# A nanobody at the helices and strand of an AB hydrolase-1 protein

The target, an AB hydrolase-1 domain-containing protein from Phaseoleae (possibly a single domain of it): MATTKKCLSEALNARSEGSGAETVVLAHGYGMDQSIWDKVVPLLVENYRVVRFDWACAGTVKNQGLYHPVKYSSYEAFADDLITLLHEMNLKAVTFVGNSMSGIIGCIASVKSPQLFNTLVLVGSSPRFLNSDDYEGGFHR

The starting nanobody: EVQLVESGGGLVQAGESLRLSCAASGSISSYILVGWYRQPPGKQREGVAAIILGPVIYYAESVKGRFAISKANAKNTVYLQMNSLRPEDTAVYYCKVFRVFRNYWGQGTQVTVSS

Folding the sequences together gives this model.
Amino acid sequence: MATTKKCLSEALNARSEGSGAETVVLAHGYGMDQSIWDKVVPLLVENYRVVRFDWACAGTVKNQGLYHPVKYSSYEAFADDLITLLHEMNLKAVTFVGNSMSGIIGCIASVKSPQLFNTLVLVGSSPRFLNSDDYEGGFHR
Amino acid sequence: EVQLVESGGGLVQAGESLRLSCAASGSISSYILVGWYRQPPGKQREGVAAIILGPVIYYAESVKGRFAISKANAKNTVYLQMNSLRPEDTAVYYCKVFRVFRNYWGQGTQVTVSS
């Protein structure tokens, strides 16, 4: 049982390294974990506070019950976790770096809670194919 | 440098509709995110709707089923159709685009919904 203030950050293995006025948050892509950033973090910690974590679906997350496939059938559930994590860690106006589909999640989170995000950096991100019948906002001909 | 011009705001009664437009100075097909935000009186700016990487669409829960975001690439314009308006939708509405590390904001258009 985790404390109410740090339940999600501890469950998602959140780590903070380095110092600086600006915070960079690194989010791993599909099928990975935060270790993909191992070679990047040393380059950033000289000038930034660097935060990384594992998404609920990562194999490195100890609590298997945290990931519920129905809850996480959309990007918004992951975006809600990110927002909660940033609040738990008392972070605002971060630079979010998202690999793969984490870029889409970061974009959603930045629309939901604009004050938490200063800028977004998308690395290797591409939209997952969505059924065109589910696409809202329409096609304009 | 990108310039955005919002239009279509105004005063309406509850239950009525408005359509906001945001004309961009450049091609909107190149933007990673195009979106609408609003700032209600005395409150912080909040996200309303966004088109992300083309196929992904986000709506705030308070507007789902009532608002629809769309874009017209040939006109470099993003739209927000606002139906069944409520007094709590009263706000300054801003459009925003995001491309290659940069956010660009419009100046805002006022929407006032009276009961």

The site combined a largely hydrophobic helical surface, including the target's Ile104, Cys107, Ile108 and Val111, with a strand running from Thr119 to Leu122. The nanobody's CDR2 loop and part of its framework lay against the helices, CDR3 met the strand, and CDR1 touched both. Residues are numbered sequentially along each chain, without an antibody numbering scheme.

Every structure and binding verdict here came from a prediction, and none was measured. In each round, a script mutated the parent sequence, meaning the best design up to that point.

## CDR2 and the helical surface

Round 1 put tryptophan in place of the binder's Tyr58, and the predicted effect was strongly negative. This CDR2 tyrosine had rested against the target's Glu76, Val111 and Lys112, a mixed surface suited to a ring with a polar tip. With tryptophan, the model could not place the nanobody reliably, perhaps because the larger ring did not fit.

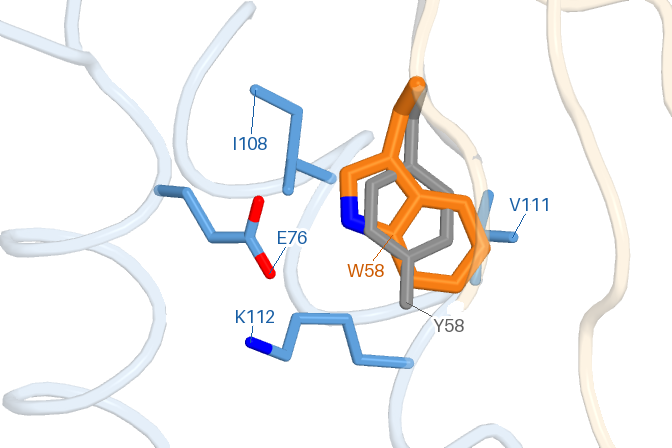
Tryptophan (orange) in place of Tyr58 (gray), overlaid on the parent's pose, with target Glu76, Ile108, Val111 and Lys112 in blue. Here and below, any dashes link polar atoms that lie close in one sampled model; the text counts only contacts that most of the models share.

In round 2, valine in place of the binder's Ile57 left predicted binding about the same. The pose shifted, but neither side chain held a steady contact with the target, which may be why losing one carbon mattered little. The parent sequence was kept.

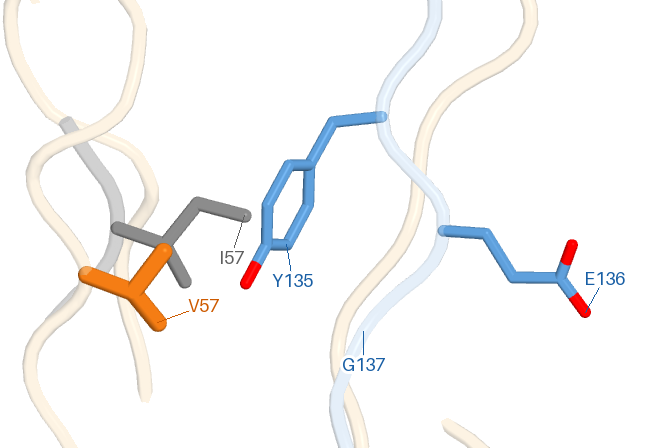
Valine in place of Ile57, with target Tyr135, Glu136 and Gly137.

Methionine in place of the binder's Tyr59, in round 3, was neutral by the score and was not adopted. Again the pose moved, and neither residue engaged the target consistently. Both neighbors of Tyr58 had thus tolerated a mutation, a reminder that adjacent side chains can have very different jobs.

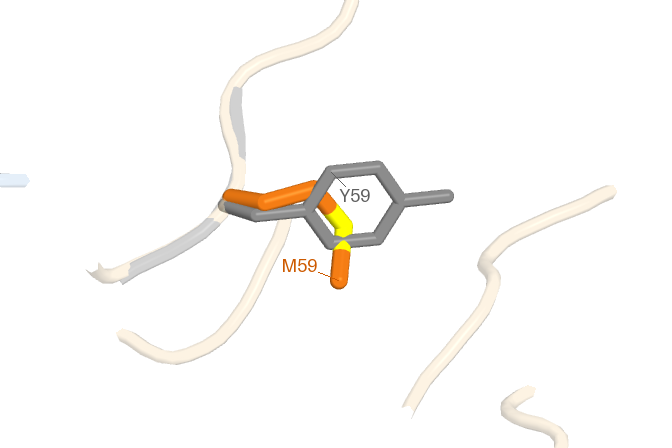
Methionine in place of Tyr59, with the parent overlaid on the new pose and no target residue near enough to draw.

Round 4 combined leucine in place of the binder's Ile52 with aspartate in place of Tyr59. The pair was much less likely to bind, by the model. Ile52 had sat against the target's Cys107 and Ile108, whereas Tyr59 had no regular partner, and the variant found no dependable pose. Leucine branches differently from isoleucine and may have fitted poorly, but the new charge at position 59 could also have been responsible.

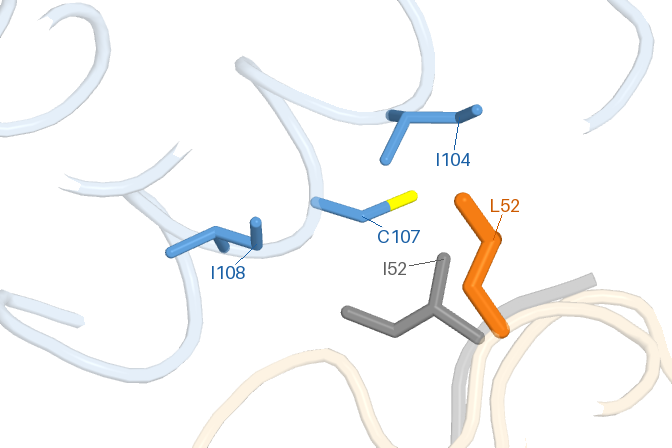
Leucine in place of Ile52, overlaid on the parent's pose beside target Ile104, Cys107 and Ile108.

## The loops between helix and strand

Round 5 changed CDR1, with valine in place of Ile32 and asparagine in place of Leu33, and was predicted to diminish binding sharply. The original residues had touched the target's Leu122 and Cys107, respectively, and no convincing complex emerged without them. Shortening one hydrophobic side chain and making the other polar plausibly weakened this link between strand and helix, though the two effects could not be separated.

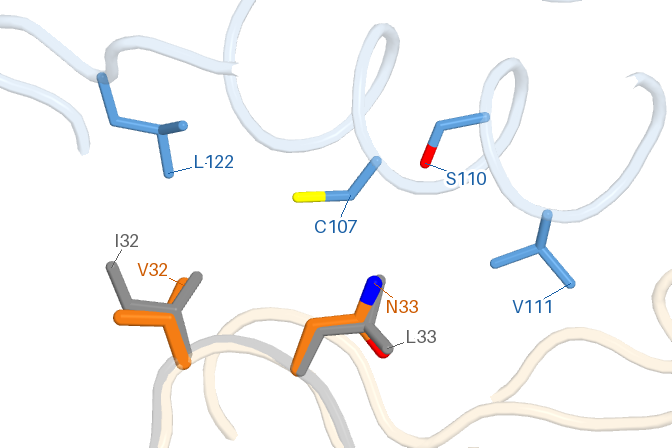
Valine in place of Ile32 and asparagine in place of Leu33, overlaid on the parent's pose with target Cys107, Ser110, Val111 and Leu122.

Round 6 brought glutamate in place of Pro55 in CDR2 and threonine in place of Phe101 in CDR3. The predicted effect was positive, and this became the parent sequence. Where the proline had made no lasting contact, glutamate grazed the target's Pro127 and Arg141. Phenylalanine had leaned on the target's Val121, while threonine made a backbone hydrogen bond to its Thr119. A smaller residue may have let CDR3 settle along the strand, or an acid near an arginine may have helped, but neither mutation was tested alone.

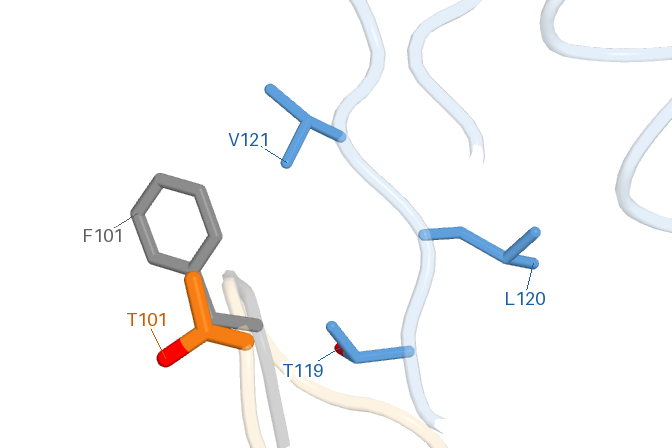
Threonine in place of Phe101, with target Thr119, Leu120 and Val121.

## The hydrophobic patch and its surroundings

Alanine in place of the binder's Ile52, in round 7, was expected to hurt badly. Alanine still reached the target's Cys107 but lost Ile108, and the nanobody shifted. Its Ile57 moved onto those two residues, and its Leu33 traded the target's Cys107 for Val111. Binder Val56 also lost target Ile104, and binder Tyr58 lost target Glu76. This single mutation suggested that the bulk of Ile52 held the surrounding interface in position.

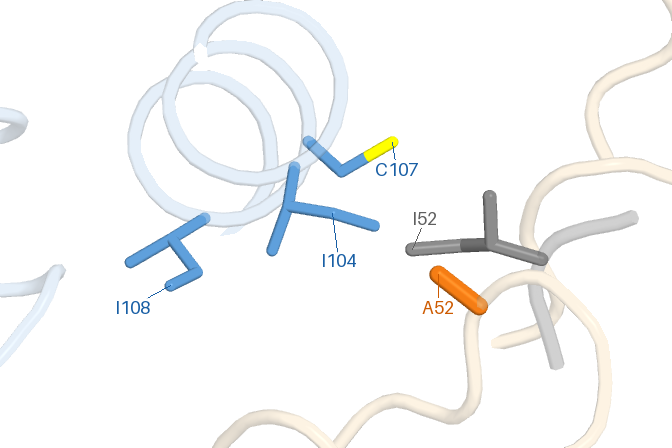
Alanine in place of Ile52, with target Ile104, Cys107 and Ile108.

Round 8 paired leucine in place of the binder's Ile52 with valine in place of Thr101, and was far inferior by the score. The parent's contacts with the target's Cys107, Ile108 and Thr119 gave way to an uncertain placement. Valine resembles threonine in shape, and both variants carrying Leu52 had fared badly, so suspicion fell on the leucine, although it was never isolated.

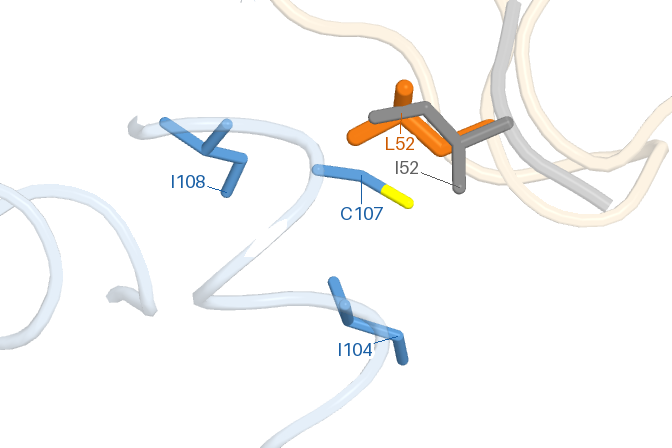
Leucine in place of Ile52, with target Ile104, Cys107 and Ile108.

With isoleucine in place of Leu33 and asparagine in place of Glu55, the round 9 nanobody was less likely to bind, by the model. Ile33 kept the target's Cys107 and added Val111, while Asn55 brushed the target's Arg128 and Tyr135 instead of Pro127 and Arg141. In the altered pose, binder Thr101 still touched target Thr119 but lost its hydrogen bond. The shift or the missing charge may have outweighed the extra hydrophobic contact.

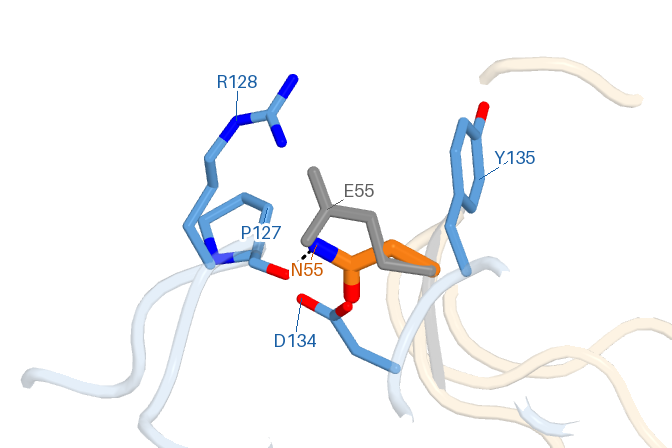
Asparagine in place of Glu55, with target Pro127, Arg128, Asp134 and Tyr135.

Round 10 put phenylalanine in place of Val56 and aspartate in place of Tyr58, both in CDR2, with a strongly negative predicted effect. In the parent sequence, Val56 had met the target's Ile104, and Tyr58 had spanned its Glu76, Ile108, Val111 and Lys112. The variant could not be positioned with confidence. Aspartate removed the ring and would have brought a like charge toward Glu76, while phenylalanine may have crowded the helix.

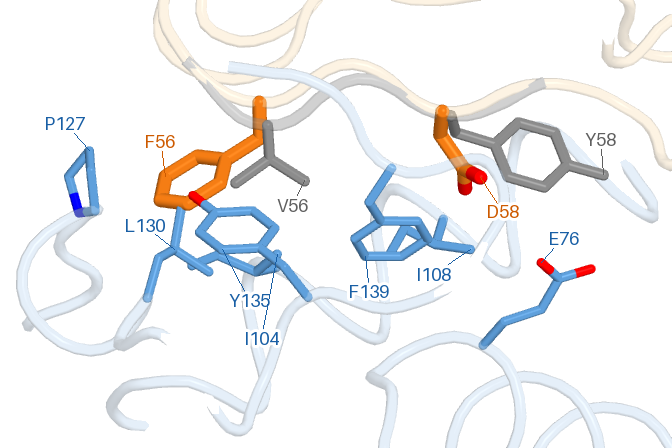
Phenylalanine in place of Val56 and aspartate in place of Tyr58, overlaid on the parent's pose with target residues including Glu76, Ile104 and Ile108.

In round 11, glutamate in place of the binder's Ile52 and histidine in place of Glu55 were predicted to diminish binding greatly. No reliable pose remained. Glu55 had only skimmed the target, so the likelier cause was the charge at position 52, which would have had to shed water to lie against the target's Cys107 and Ile108. A contribution from histidine could not be excluded.

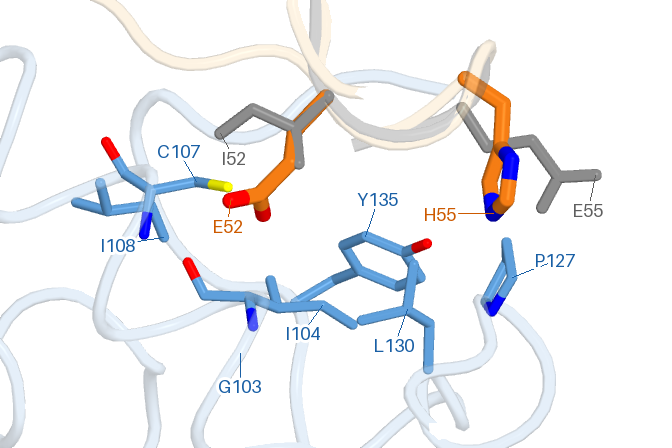
Glutamate in place of Ile52 and histidine in place of Glu55, overlaid on the parent's pose with target residues including Cys107, Ile108 and Pro127.

Glutamate in place of the binder's Val56 made round 12 far inferior by the score. The new side chain kept contact with the target's Ile104 and also reached Tyr75, but the pose moved and binder Thr101 lost its hydrogen bond to target Thr119. A carboxylate was probably a poor partner for the nonpolar Ile104, however much surface it touched.

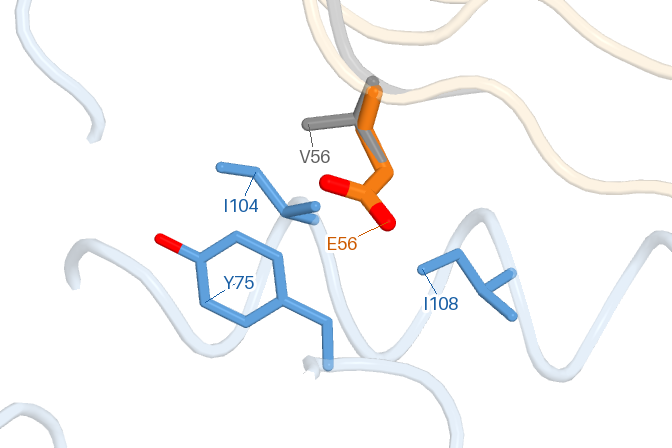
Glutamate in place of Val56, with the parent overlaid on the new pose beside target Tyr75, Ile104 and Ile108.

## The strand and the neighboring helix

Round 13 put isoleucine in place of Phe98 in CDR3. It was predicted to boost binding and joined Glu55 and Thr101 in the parent sequence. Phenylalanine had pressed against the target's Leu120, which isoleucine touched only lightly. Meanwhile, binder Asn103 gained a hydrogen bond to the backbone of target Asn118, and Thr101 lost its bond to target Thr119. The smaller side chain may have let the loop sit more comfortably, and the Thr119 bond was evidently dispensable in this setting.

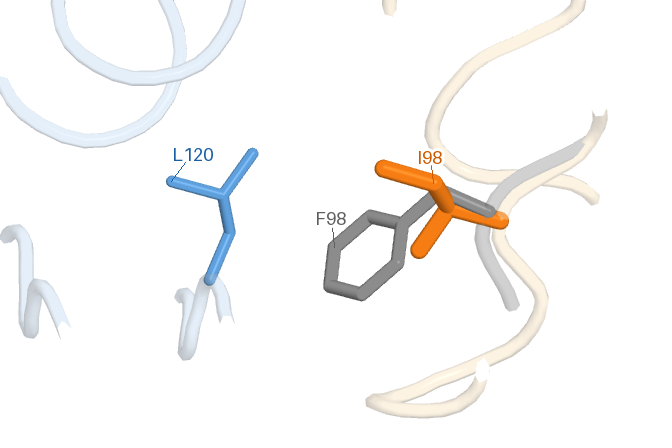
Isoleucine in place of Phe98, with the parent overlaid on the new pose beside target Leu120.

Valine in place of the binder's Leu53 and glycine in place of Tyr58, in round 14, were expected to hurt severely. Leu53 had bridged the target's Ile104 and Leu122, and Tyr58 had covered its Glu76, Ile108, Val111 and Lys112. The model found no trustworthy arrangement for the variant. Both mutations removed packing surface, and glycine may also have loosened CDR2.

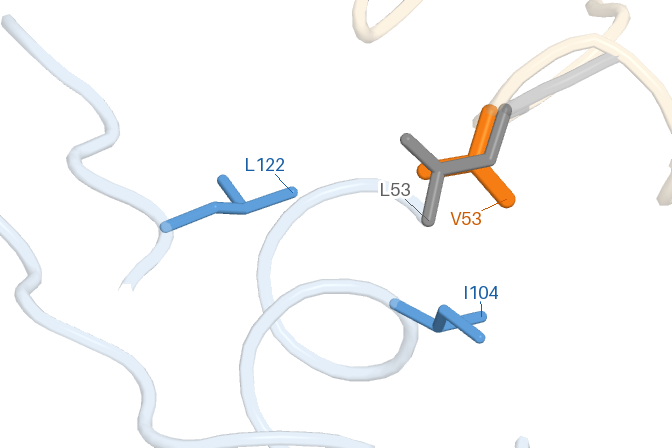
Valine in place of Leu53, overlaid on the parent's pose with target Ile104 and Leu122.

Round 15 tried isoleucine in place of Tyr31 in CDR1, and the predicted effect was large and negative. The pose shifted, yet neither residue had a persistent contact with the target, so the contacts did not explain the result.

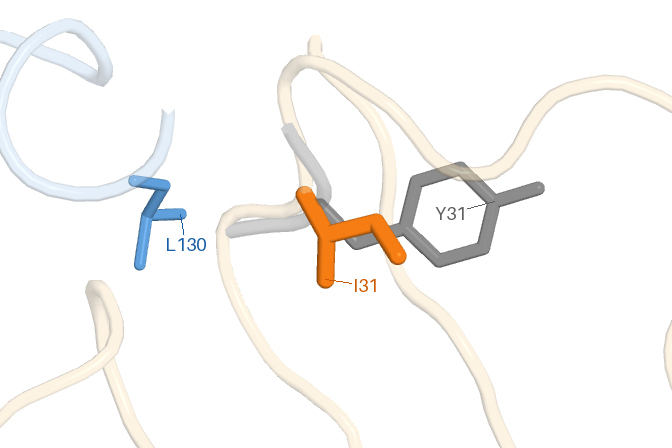
Isoleucine in place of Tyr31, with the parent overlaid on the new pose beside target Leu130.

In round 16, arginine in place of Ile52 left the nanobody far less likely to bind, by the model. The isoleucine had nestled among the target's Ile104, Cys107 and Ile108, and arginine yielded no credible pose. A long, positively charged side chain seemed ill suited to that compact nonpolar patch.

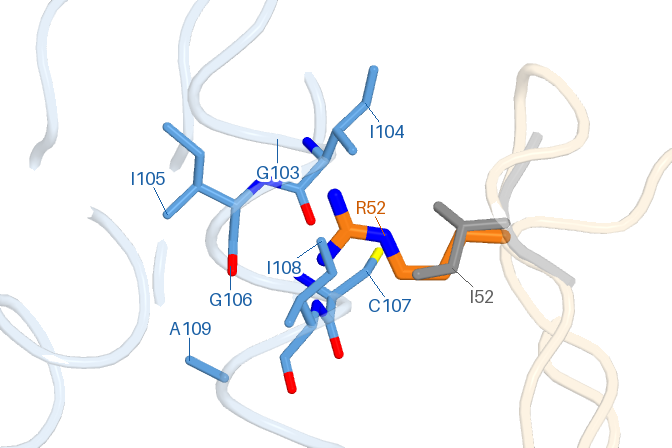
Arginine in place of Ile52, overlaid on the parent's pose with target Gly103 through Ala109.

Round 17 put leucine in place of Val100 and serine in place of Thr101 in CDR3. Predicted binding was essentially unchanged, and the parent sequence stayed. Position 100 swapped a faint contact with the target's Leu120 for one with His140. Threonine had lightly touched the target's Thr119, Leu120, Val121 and Gly138, whereas serine hydrogen-bonded to the backbone of Leu120. This part of the loop appeared to have several comparable ways of meeting the strand.

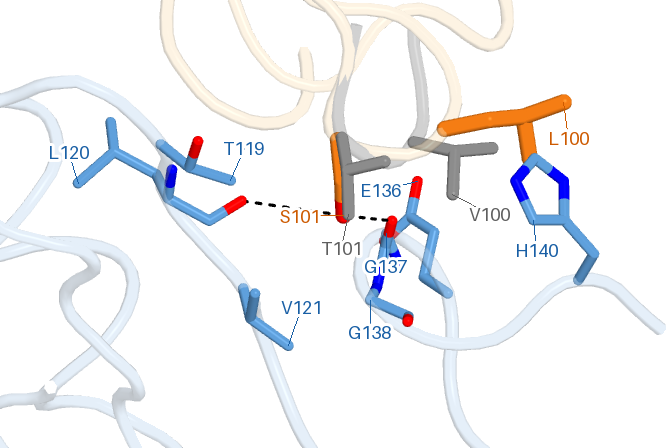
Leucine in place of Val100 and serine in place of Thr101, with target residues including Thr119, Leu120, Val121 and His140.

Tryptophan in place of the binder's Ile52, in round 18, was predicted to diminish binding steeply. The fit against the target's Ile104, Cys107 and Ile108 gave way to an unresolved pose. Hydrophobic character alone was apparently insufficient, and the double ring was probably too large.

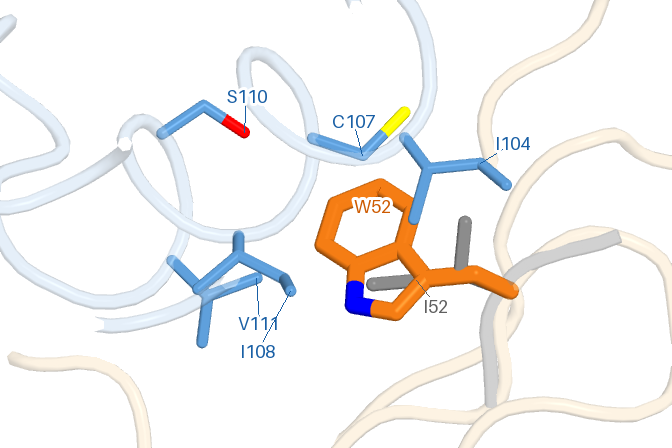
Tryptophan in place of Ile52, overlaid on the parent's pose with target Ile104, Cys107, Ile108, Ser110 and Val111.

## The interface as a whole

The best design came from round 13, carrying glutamate in place of Pro55, isoleucine in place of Phe98 and threonine in place of Phe101. It was far superior to the start by the score, and its interface was modelled with confidence.

Its sequence: EVQLVESGGGLVQAGESLRLSCAASGSISSYILVGWYRQPPGKQREGVAAIILGEVIYYAESVKGRFAISKANAKNTVYLQMNSLRPEDTAVYYCKVIRVTRNYWGQGTQVTVSS

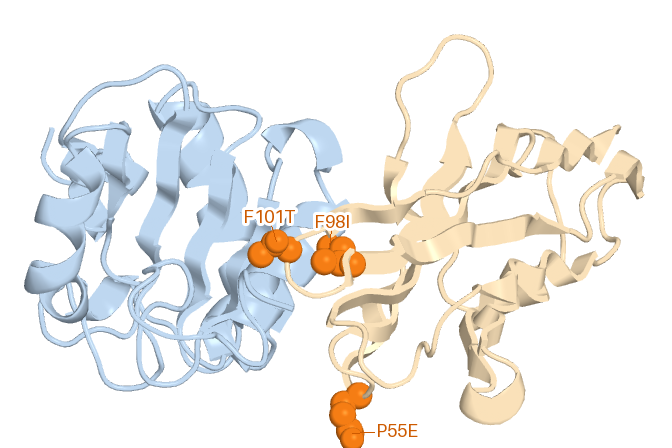
The final complex, with the target pale blue, the binder pale orange and the mutated Glu55, Ile98 and Thr101 side chains as orange spheres.

The predictions favored a closely fitted, largely hydrophobic CDR2. The binder's Ile52 covered target Ile104, Cys107 and Ile108, and every variant that replaced it fared far worse. Binder Leu53 joined target Ile104 to Leu122, binder Val56 met target Tyr75 and Ile104, and the ring of Tyr58 lay across target Glu76, Ile108, Val111 and Lys112.

Around that core, binder Ile32 rested on target Leu122. The target's Val111 was held by the binder's Tyr37 and Ala50 and by a backbone hydrogen bond from Gly47, while binder Lys64 formed a salt bridge with target Glu76. Those four binder positions were never varied, nor was Asn103, which bonded to the target's Asn118 backbone.

For this target, the predictions favored keeping isoleucine at binder position 52, tyrosine at 58 and aliphatic side chains at 32, 33, 53 and 56. Along the strand they preferred isoleucine to phenylalanine at 98, and a small polar residue at 101 in combination with glutamate at 55. They argued against charge at 52 or 56, against resizing 52 or 58, and against assuming that a residue without steady contacts, such as Tyr31, is free to change.